# A minibinder against a Bacteroidales MarR family regulator

The starting design is a 65-residue helical minibinder that lies against a MarR family transcriptional regulator from Bacteroidales. All structures and binding effects here are computed predictions, so they may be mistaken.

Target sequence: MKHIPKENIKVSLSVGFLASLQDRHNERYSKHEAFCYLLDKACEHYMPKAVSKEVADELKDFQFVTTKTQLAEDWHWHRATVRQFLEKLAEHGLIHCKEFETKYTIITMIGMKDGNVPTMRNSILEPIIRFTMDSWFNGTSTTEETAVVCGQIVKGAVALSQENNSASTSSDNQLSSDDIATCMIGRLVDCMPLVDEEEHNRLQLRNAIFKFFTRVLNRDWLQLLLLIKELPDIASHGKSASAKLNTAEDMSLFQSLCSAYKACCPTSTVETTAKPVINAKADNHK

Starting design: SPNRKMTPLELVQIFFEIREYVFGGSDEDPEDYLQEIFEEYGLTDPDDRQHVSDLLYEVMEYKNQ

The predicted pose of the binder on its target:
Amino acid sequence: MKHIPKENIKVSLSVGFLASLQDRHNERYSKHEAFCYLLDKACEHYMPKAVSKEVADELKDFQFVTTKTQLAEDWHWHRATVRQFLEKLAEHGLIHCKEFETKYTIITMIGMKDGNVPTMRNSILEPIIRFTMDSWFNGTSTTEETAVVCGQIVKGAVALSQENNSASTSSDNQLSSDDIATCMIGRLVDCMPLVDEEEHNRLQLRNAIFKFFTRVLNRDWLQLLLLIKELPDIASHGKSASAKLNTAEDMSLFQSLCSAYKACCPTSTVETTAKPVINAKADNHK
Amino acid sequence: SPNRKMTPLELVQIFFEIREYVFGGSDEDPEDYLQEIFEEYGLTDPDDRQHVSDLLYEVMEYKNQ
Repeated sequence: MKHIPKENIKVSLSVGFLASLQDRHNERYSKHEAFCYLLDKACEHYMPKAVSKEVADELKDFQFVTTKTQLAEDWHWHRATVRQFLEKLAEHGLIHCKEFETKYTIITMIGMKDGNVPTMRNSILEPIIRFTMDSWFNGTSTTEETAVVCGQIVKGAVALSQENNSASTSSDNQLSSDDIATCMIGRLVDCMPLVDEEEHNRLQLRNAIFKFFTRVLNRDWLQLLLLIKELPDIASHGKSASAKLNTAEDMSLFQSLCSAYKACCPTSTVETTAKPVINAKADNHK
Repeated sequence: SPNRKMTPLELVQIFFEIREYVFGGSDEDPEDYLQEIFEEYGLTDPDDRQHVSDLLYEVMEYKNQ
């Protein structure tokens, strides 16, 4: 039987069921108990009474407000331990923290969804995206064909999400075109022949590509795919990008993208004979 | 042809037809519907047929949540 590493296995559980499994025997929280505490507070949209109405009105789904002092008291931890724990969760992409008024932290729990709102899930898109990217990387589909397909996937997924959410009447649960594009760029990075397997570096690359795609390429899939084909040569040989870099922001975003790419492709293996090339098999298409 | 492979554009087009079938309230049996899709797109490769079948049932499961 094939061994599947635990880091490749994902499980979906409701917050309520997970909470029902907790059986606390100690005033001091374990790390698992502390994480479940964060899930519960996000479900409550918890905030201290002293927080202003303006902040309260701006909280989004699965956000809450706390202080590191309050967490330390509730968990029976030192404040430094709380800070380190939150930093580790943020590094793994599990939360986002935003400080305000020097002591308050807005914590966003990443990846939570209301299970009763019918939405198009990323798992439904994965087969289409994987098939599309595999065909591009192995040369079966041209860059131009793949760009058209990427655009159609985004349009169709948004339309399907909006149709399912009409009964809920809230746009808070609808997938935007940028949300779908972020998922597609994530799979694009997963398909790239990168040397470094560290998830943090790949996440930084995904974010850098998304920023460049939206702010410099104006959501042009063809230009993005052409850039992806150029990245190895740009990083290794200093080739100029084909994309137009008209502003200082464009240049800054481009440099950030190149730095993120280089972090995923350390220079120590350039001389290997393995030469996986992004290949559009139908290159004779005009 | 027995060596024909489904293109990514075809799979996306099939996805939107499946969406219409599932959410449009069709009475047609899913296995009969799959055969219509296979014939319409000329899909003969077993792996391509399996991808389409898996997609249909995933969309049906998604609707019934």

Binder helix 1 supplies most of the interface. Pro8, Leu9, Leu11, Val12, Phe15 and Phe16 cover a largely nonpolar target surface that includes Ile124, Ile128, Phe131, Val149 and Ile153, while Arg19 and Phe23 reach Leu160. From helix 3, Leu55 meets the target's Ile128, and Tyr62 meets Met120, Ile124 and Asn164. Throughout, residues numbered above 100 belong to the target.

## Where helices 1 and 3 meet the target

The first step is R19I. In helix 1, Arg19 rests on the target's Leu160 and forms a salt bridge with Glu163. The variant scores above the start and becomes the working design. Ile19 touches both Ile124 and Leu160, and the binder shifts: Val12, Phe16 and Phe23 gain contacts with target isoleucines, while Pro8 loses several of its own. Nonpolar packing seems to be worth more here than the salt bridge.

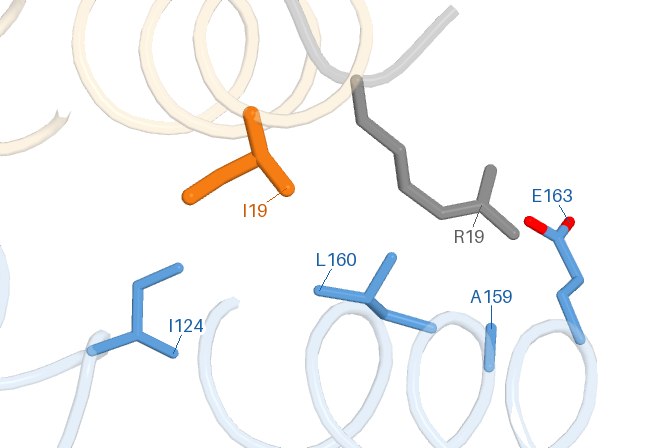
R19I beside Ile124, Ala159, Leu160 and Glu163, with the old side chain gray, the new one orange and target residues blue. The close-ups each come from a single predicted structure, whose polar contacts are dashed; the text follows the consensus of the predictions, so the two can differ.

V59I enlarges a helix 3 valine that has no consistent target contact. It underperforms the working design in silico. Ile59 does reach Ile124, so the contacts leave the drop unexplained.

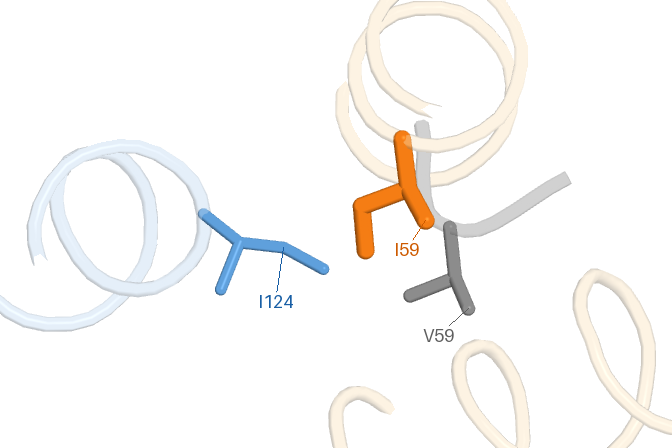
V59I with the target's Ile124.

V12Q replaces a helix 1 valine nestled among Ile128, Val149 and Ile153. The result scores far below the working design, and no reliable binding mode emerges. A longer, polar side chain probably fits poorly among these hydrocarbon groups.

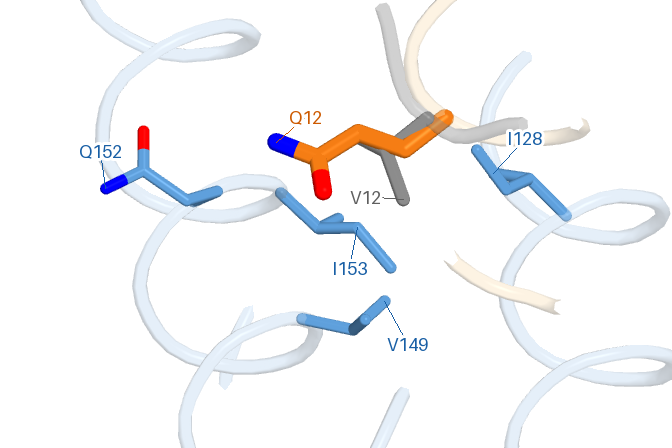
V12Q among the target's Ile128, Val149, Gln152 and Ile153.

F38Y+V59I pairs the same helix 3 change with one in helix 2; neither original residue steadily touches the target. The pair scores below the working design. Both new side chains also stay clear, so the interface offers no explanation.

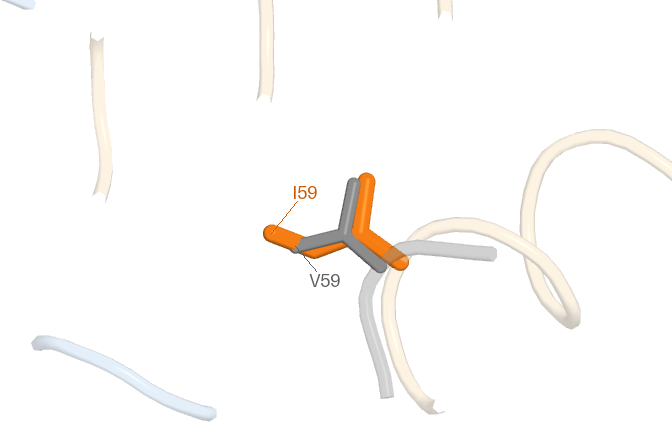
V59I, with no target residue near enough to draw.

V12A+E58K shrinks the valine that contacts Ile128, Val149 and Ile153 and reverses a charge in helix 3. There, Glu58 touches Pro127 and pairs with Arg130, while lying near the like-charged Glu126. This variant underperforms heavily in silico and cannot be placed with confidence. Alanine may leave a cavity and lysine may repel Arg130, but their effects cannot be separated.

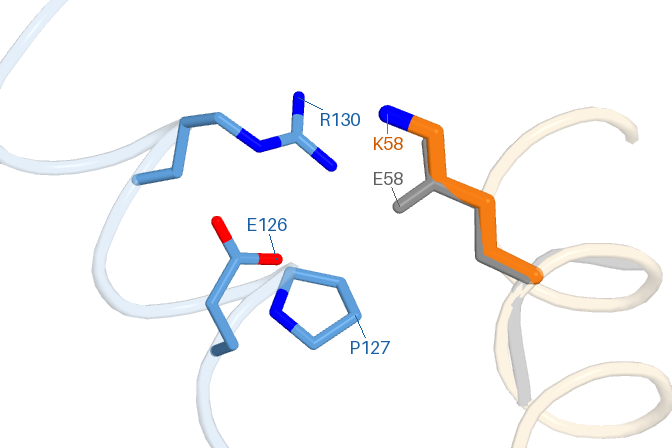
E58K overlaid on the working design's pose, near the target's Glu126, Pro127 and Arg130.

L55E+Y62F alters two helix 3 residues. Leu55 lies on Pro127, and Tyr62 sits against Ser123 and Ile124 while hydrogen bonding to the backbone of Asn122. The combination scores far below the working design, with its position on the target uncertain. A charge on a nonpolar surface, the missing tyrosine hydroxyl, or both could be responsible.

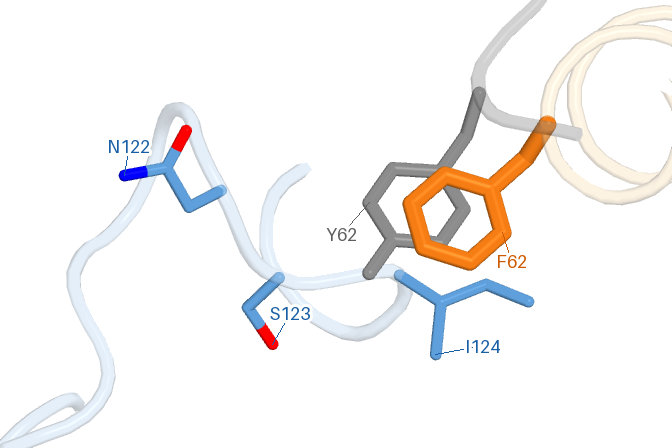
Y62F beside the target's Asn122, Ser123 and Ile124.

## The start of helix 1 and the face of helix 3

L9E puts an acid in place of a leucine that touches Val148, Val149 and Gln152. In silico, it underperforms the working design. Glu9 keeps only Gln152, and Phe16 loses Ile153. The two target valines probably suit a nonpolar partner better.

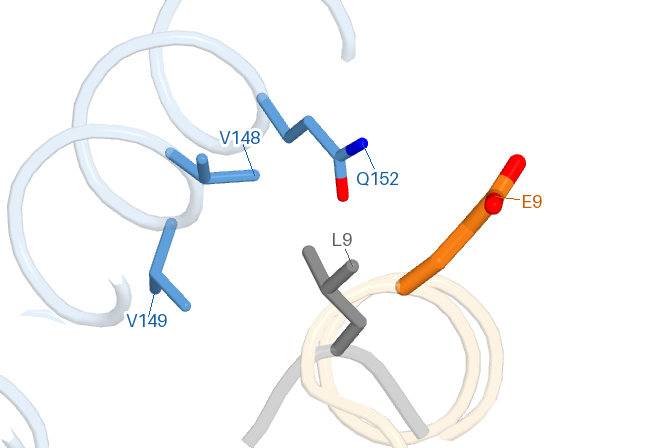
L9E near the target's Val148, Val149 and Gln152.

L11I+E58D reshapes the helix 1 leucine on Ile128 and Phe131 and shortens the glutamate that pairs with Arg130. Together they score below the working design. Both positions keep their packing partners, the salt bridge survives, and Asp58 is no longer close to Glu126. Nothing in these contacts accounts for the decline, though both new residues generally favor helices less than the old ones.

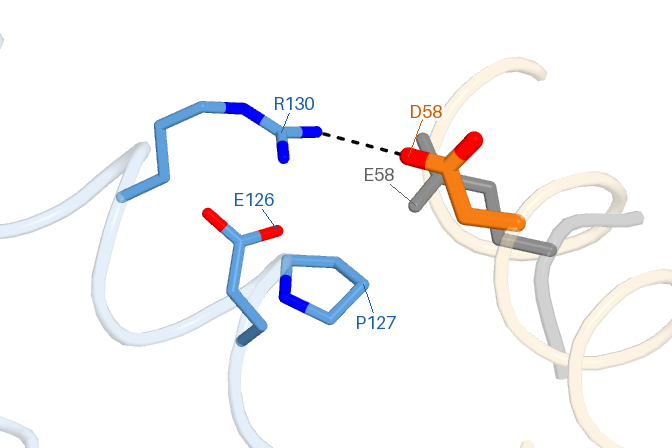
E58D with the target's Glu126, Pro127 and Arg130.

L9P+Y62N changes the leucine on Val148, Val149 and Gln152, along with the tyrosine bonded to Asn122. The variant underperforms in silico. Pro9 only grazes Val149 and Gln152, and Asn62 just brushes Ser123 and Ile124, without the hydrogen bond. Thinner packing at either site could be the cause.

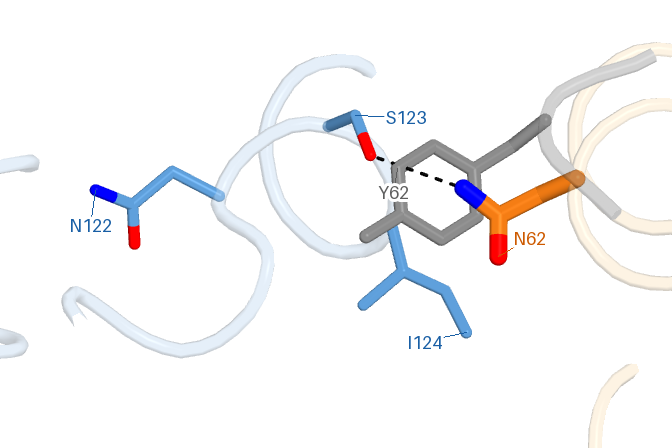
Y62N beside the target's Asn122, Ser123 and Ile124.

L55F swaps the leucine on Pro127 for an aromatic ring and scores below the working design. Phe55 touches Ile128 and Phe131 as well as Pro127, so lost packing at this position is not the explanation. The ring may be too bulky to sit comfortably.

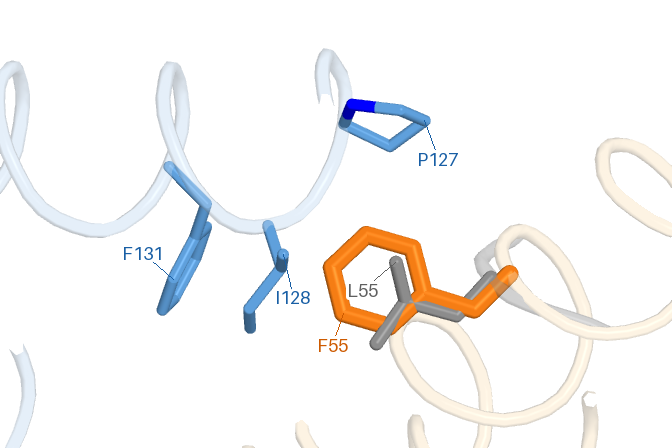
L55F against the target's Pro127, Ile128 and Phe131.

Y62M changes the tyrosine alone, which contacts Asn122, Ser123 and Ile124. It underperforms the working design in silico. Met62 touches Ser123 and Pro127 but gives up Ile124 and the backbone hydrogen bond. This suggests that tyrosine's ring and hydroxyl are useful here, consistent with the other variants at this position.

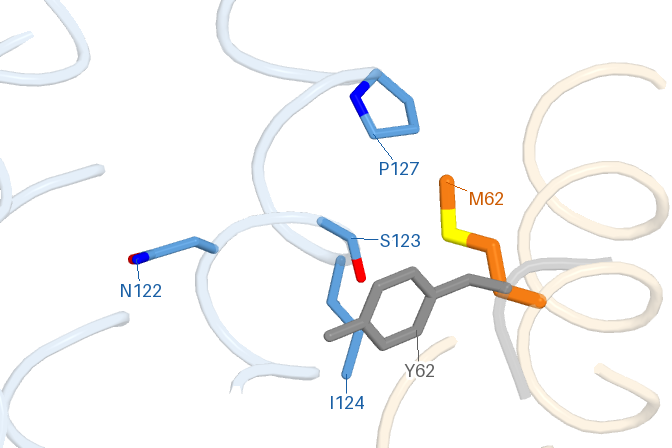
Y62M near the target's Asn122, Ser123, Ile124 and Pro127.

## The middle of helix 1

F15M replaces a phenylalanine that presses against Leu125 and Ile128. The variant scores far below the working design and yields no trustworthy complex. Methionine is also nonpolar, so the site appears to need the breadth and rigidity of a ring.

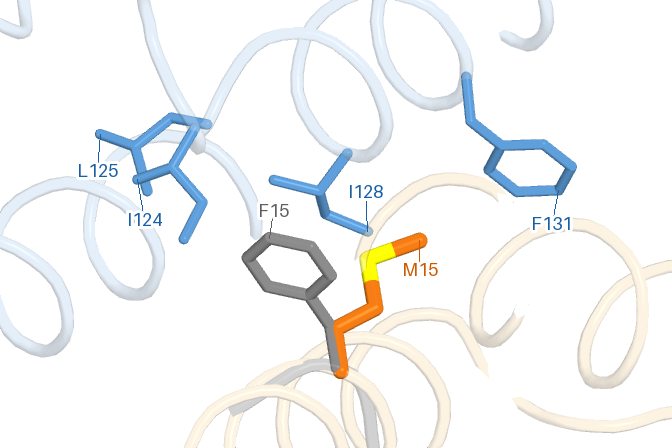
F15M overlaid on the working design's pose, with the target's Ile124, Leu125, Ile128 and Phe131.

F15Y+F16A adds a hydroxyl to that ring and trims its neighbor, Phe16, which spans Leu125, Ile153, Gly156 and Ala157. The pair underperforms by a wide margin in silico, and the binder has no dependable placement. Alanine may leave the space over the small Gly156 and Ala157 unfilled, although the tyrosine could also contribute.

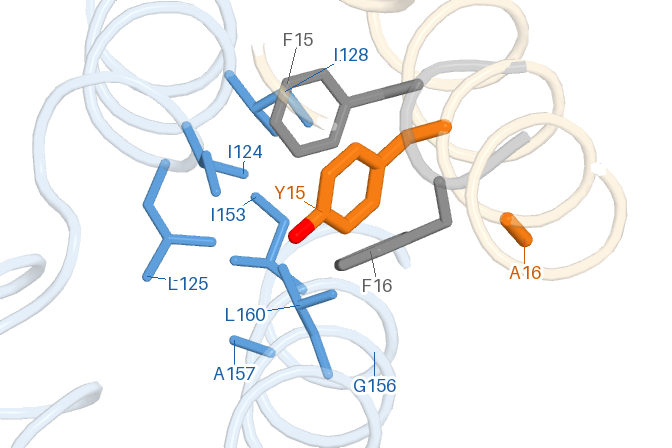
F15Y+F16A amid the target's Ile124, Leu125, Ile128, Ile153, Gly156, Ala157 and Leu160.

F15Y+I19V combines the same change against Leu125 and Ile128 with shortening of the isoleucine on Ile124 and Leu160. It scores below the working design. Tyr15 keeps Ile128, loses Leu125 and hydrogen bonds to the backbone of Ile124, while Val19 retains both partners. Either change could carry the cost. Since Tyr15 can be accommodated here, F16A looks the likelier source of the previous step's larger drop.

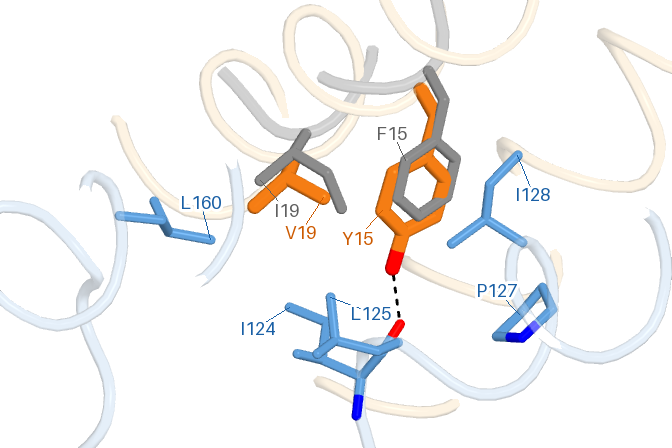
F15Y+I19V with the target's Ile124, Leu125, Pro127, Ile128 and Leu160.

## Along helix 3

H51F+V59I changes a histidine that touches Phe131 and the valine that lacks a steady target contact. The variant scores far above the working design and takes its place. Phe51 lies on Pro127 and Phe131, and Ile59 reaches Ile124. The binder shifts again, bringing Met6 and Pro8 onto Phe131, while Val12 loses Ile128 and Phe16 loses Ile153. A more hydrophobic ring plausibly suits the proline and phenylalanine it faces. V59I did not help alone, which points to Phe51 or the pairing, but H51F is never tested separately.

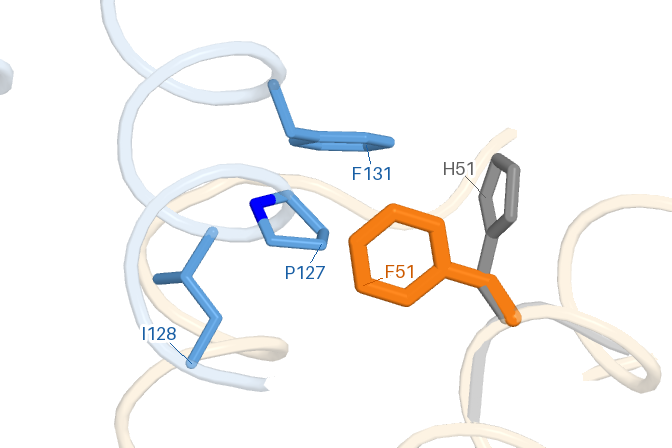
H51F near the target's Pro127, Ile128 and Phe131, with the earlier binder overlaid on the variant's pose.

N3H+E58N changes a loop asparagine with no regular target contact, plus Glu58, which now rests on Ser123 with no salt bridge. The pair outperforms the working design in silico and is kept. His3 stays off the target, while Asn58 holds on to Ser123 and adds a hydrogen bond to its backbone. That bond is a plausible reason, though neither change is isolated.

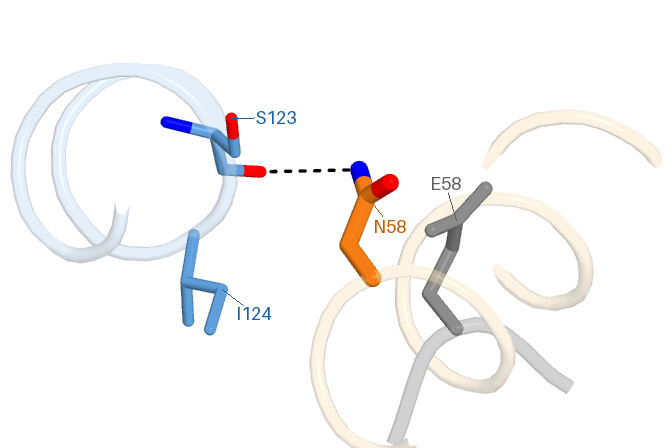
E58N beside the target's Ser123 and Ile124.

## The resulting interface

The best design carries N3H+R19I+H51F+E58N+V59I. It scores far above the start, and its interface is predicted with confidence.

Final design: SPHRKMTPLELVQIFFEIIEYVFGGSDEDPEDYLQEIFEEYGLTDPDDRQFVSDLLYNIMEYKNQ

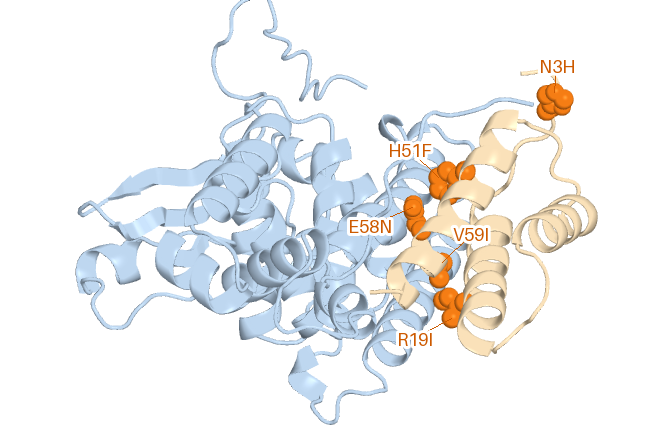
The final complex, with the target pale blue, the binder pale orange and side chains that differ from the start as orange spheres.

## What this target wants

The predictions favor a continuous nonpolar face on binder helix 1: leucines at 9 and 11, valine at 12, phenylalanines at 15 and 16, and isoleucine at 19. With Pro8 and Phe23, these cover the target from Phe131 and Val149 to Ile124 and Leu160.

On binder helix 3, they favor Phe51 over Pro127 and Phe131 in combination with Ile59, a leucine at 55, and tyrosine at 62. In the final pose, Tyr62 packs against Met120, Ile124, Leu160 and Asn164, and a neutral amide at 58 meets the backbone of Ser123.

The models argue against polar or charged side chains at binder positions 9 and 12, removing the ring at 15 and, less directly, trimming 16 or placing a charge at 55. Extra contacts alone do not ensure better predicted binding, as Phe55 shows, and the final design does without the earlier salt bridges to Glu163 and Arg130.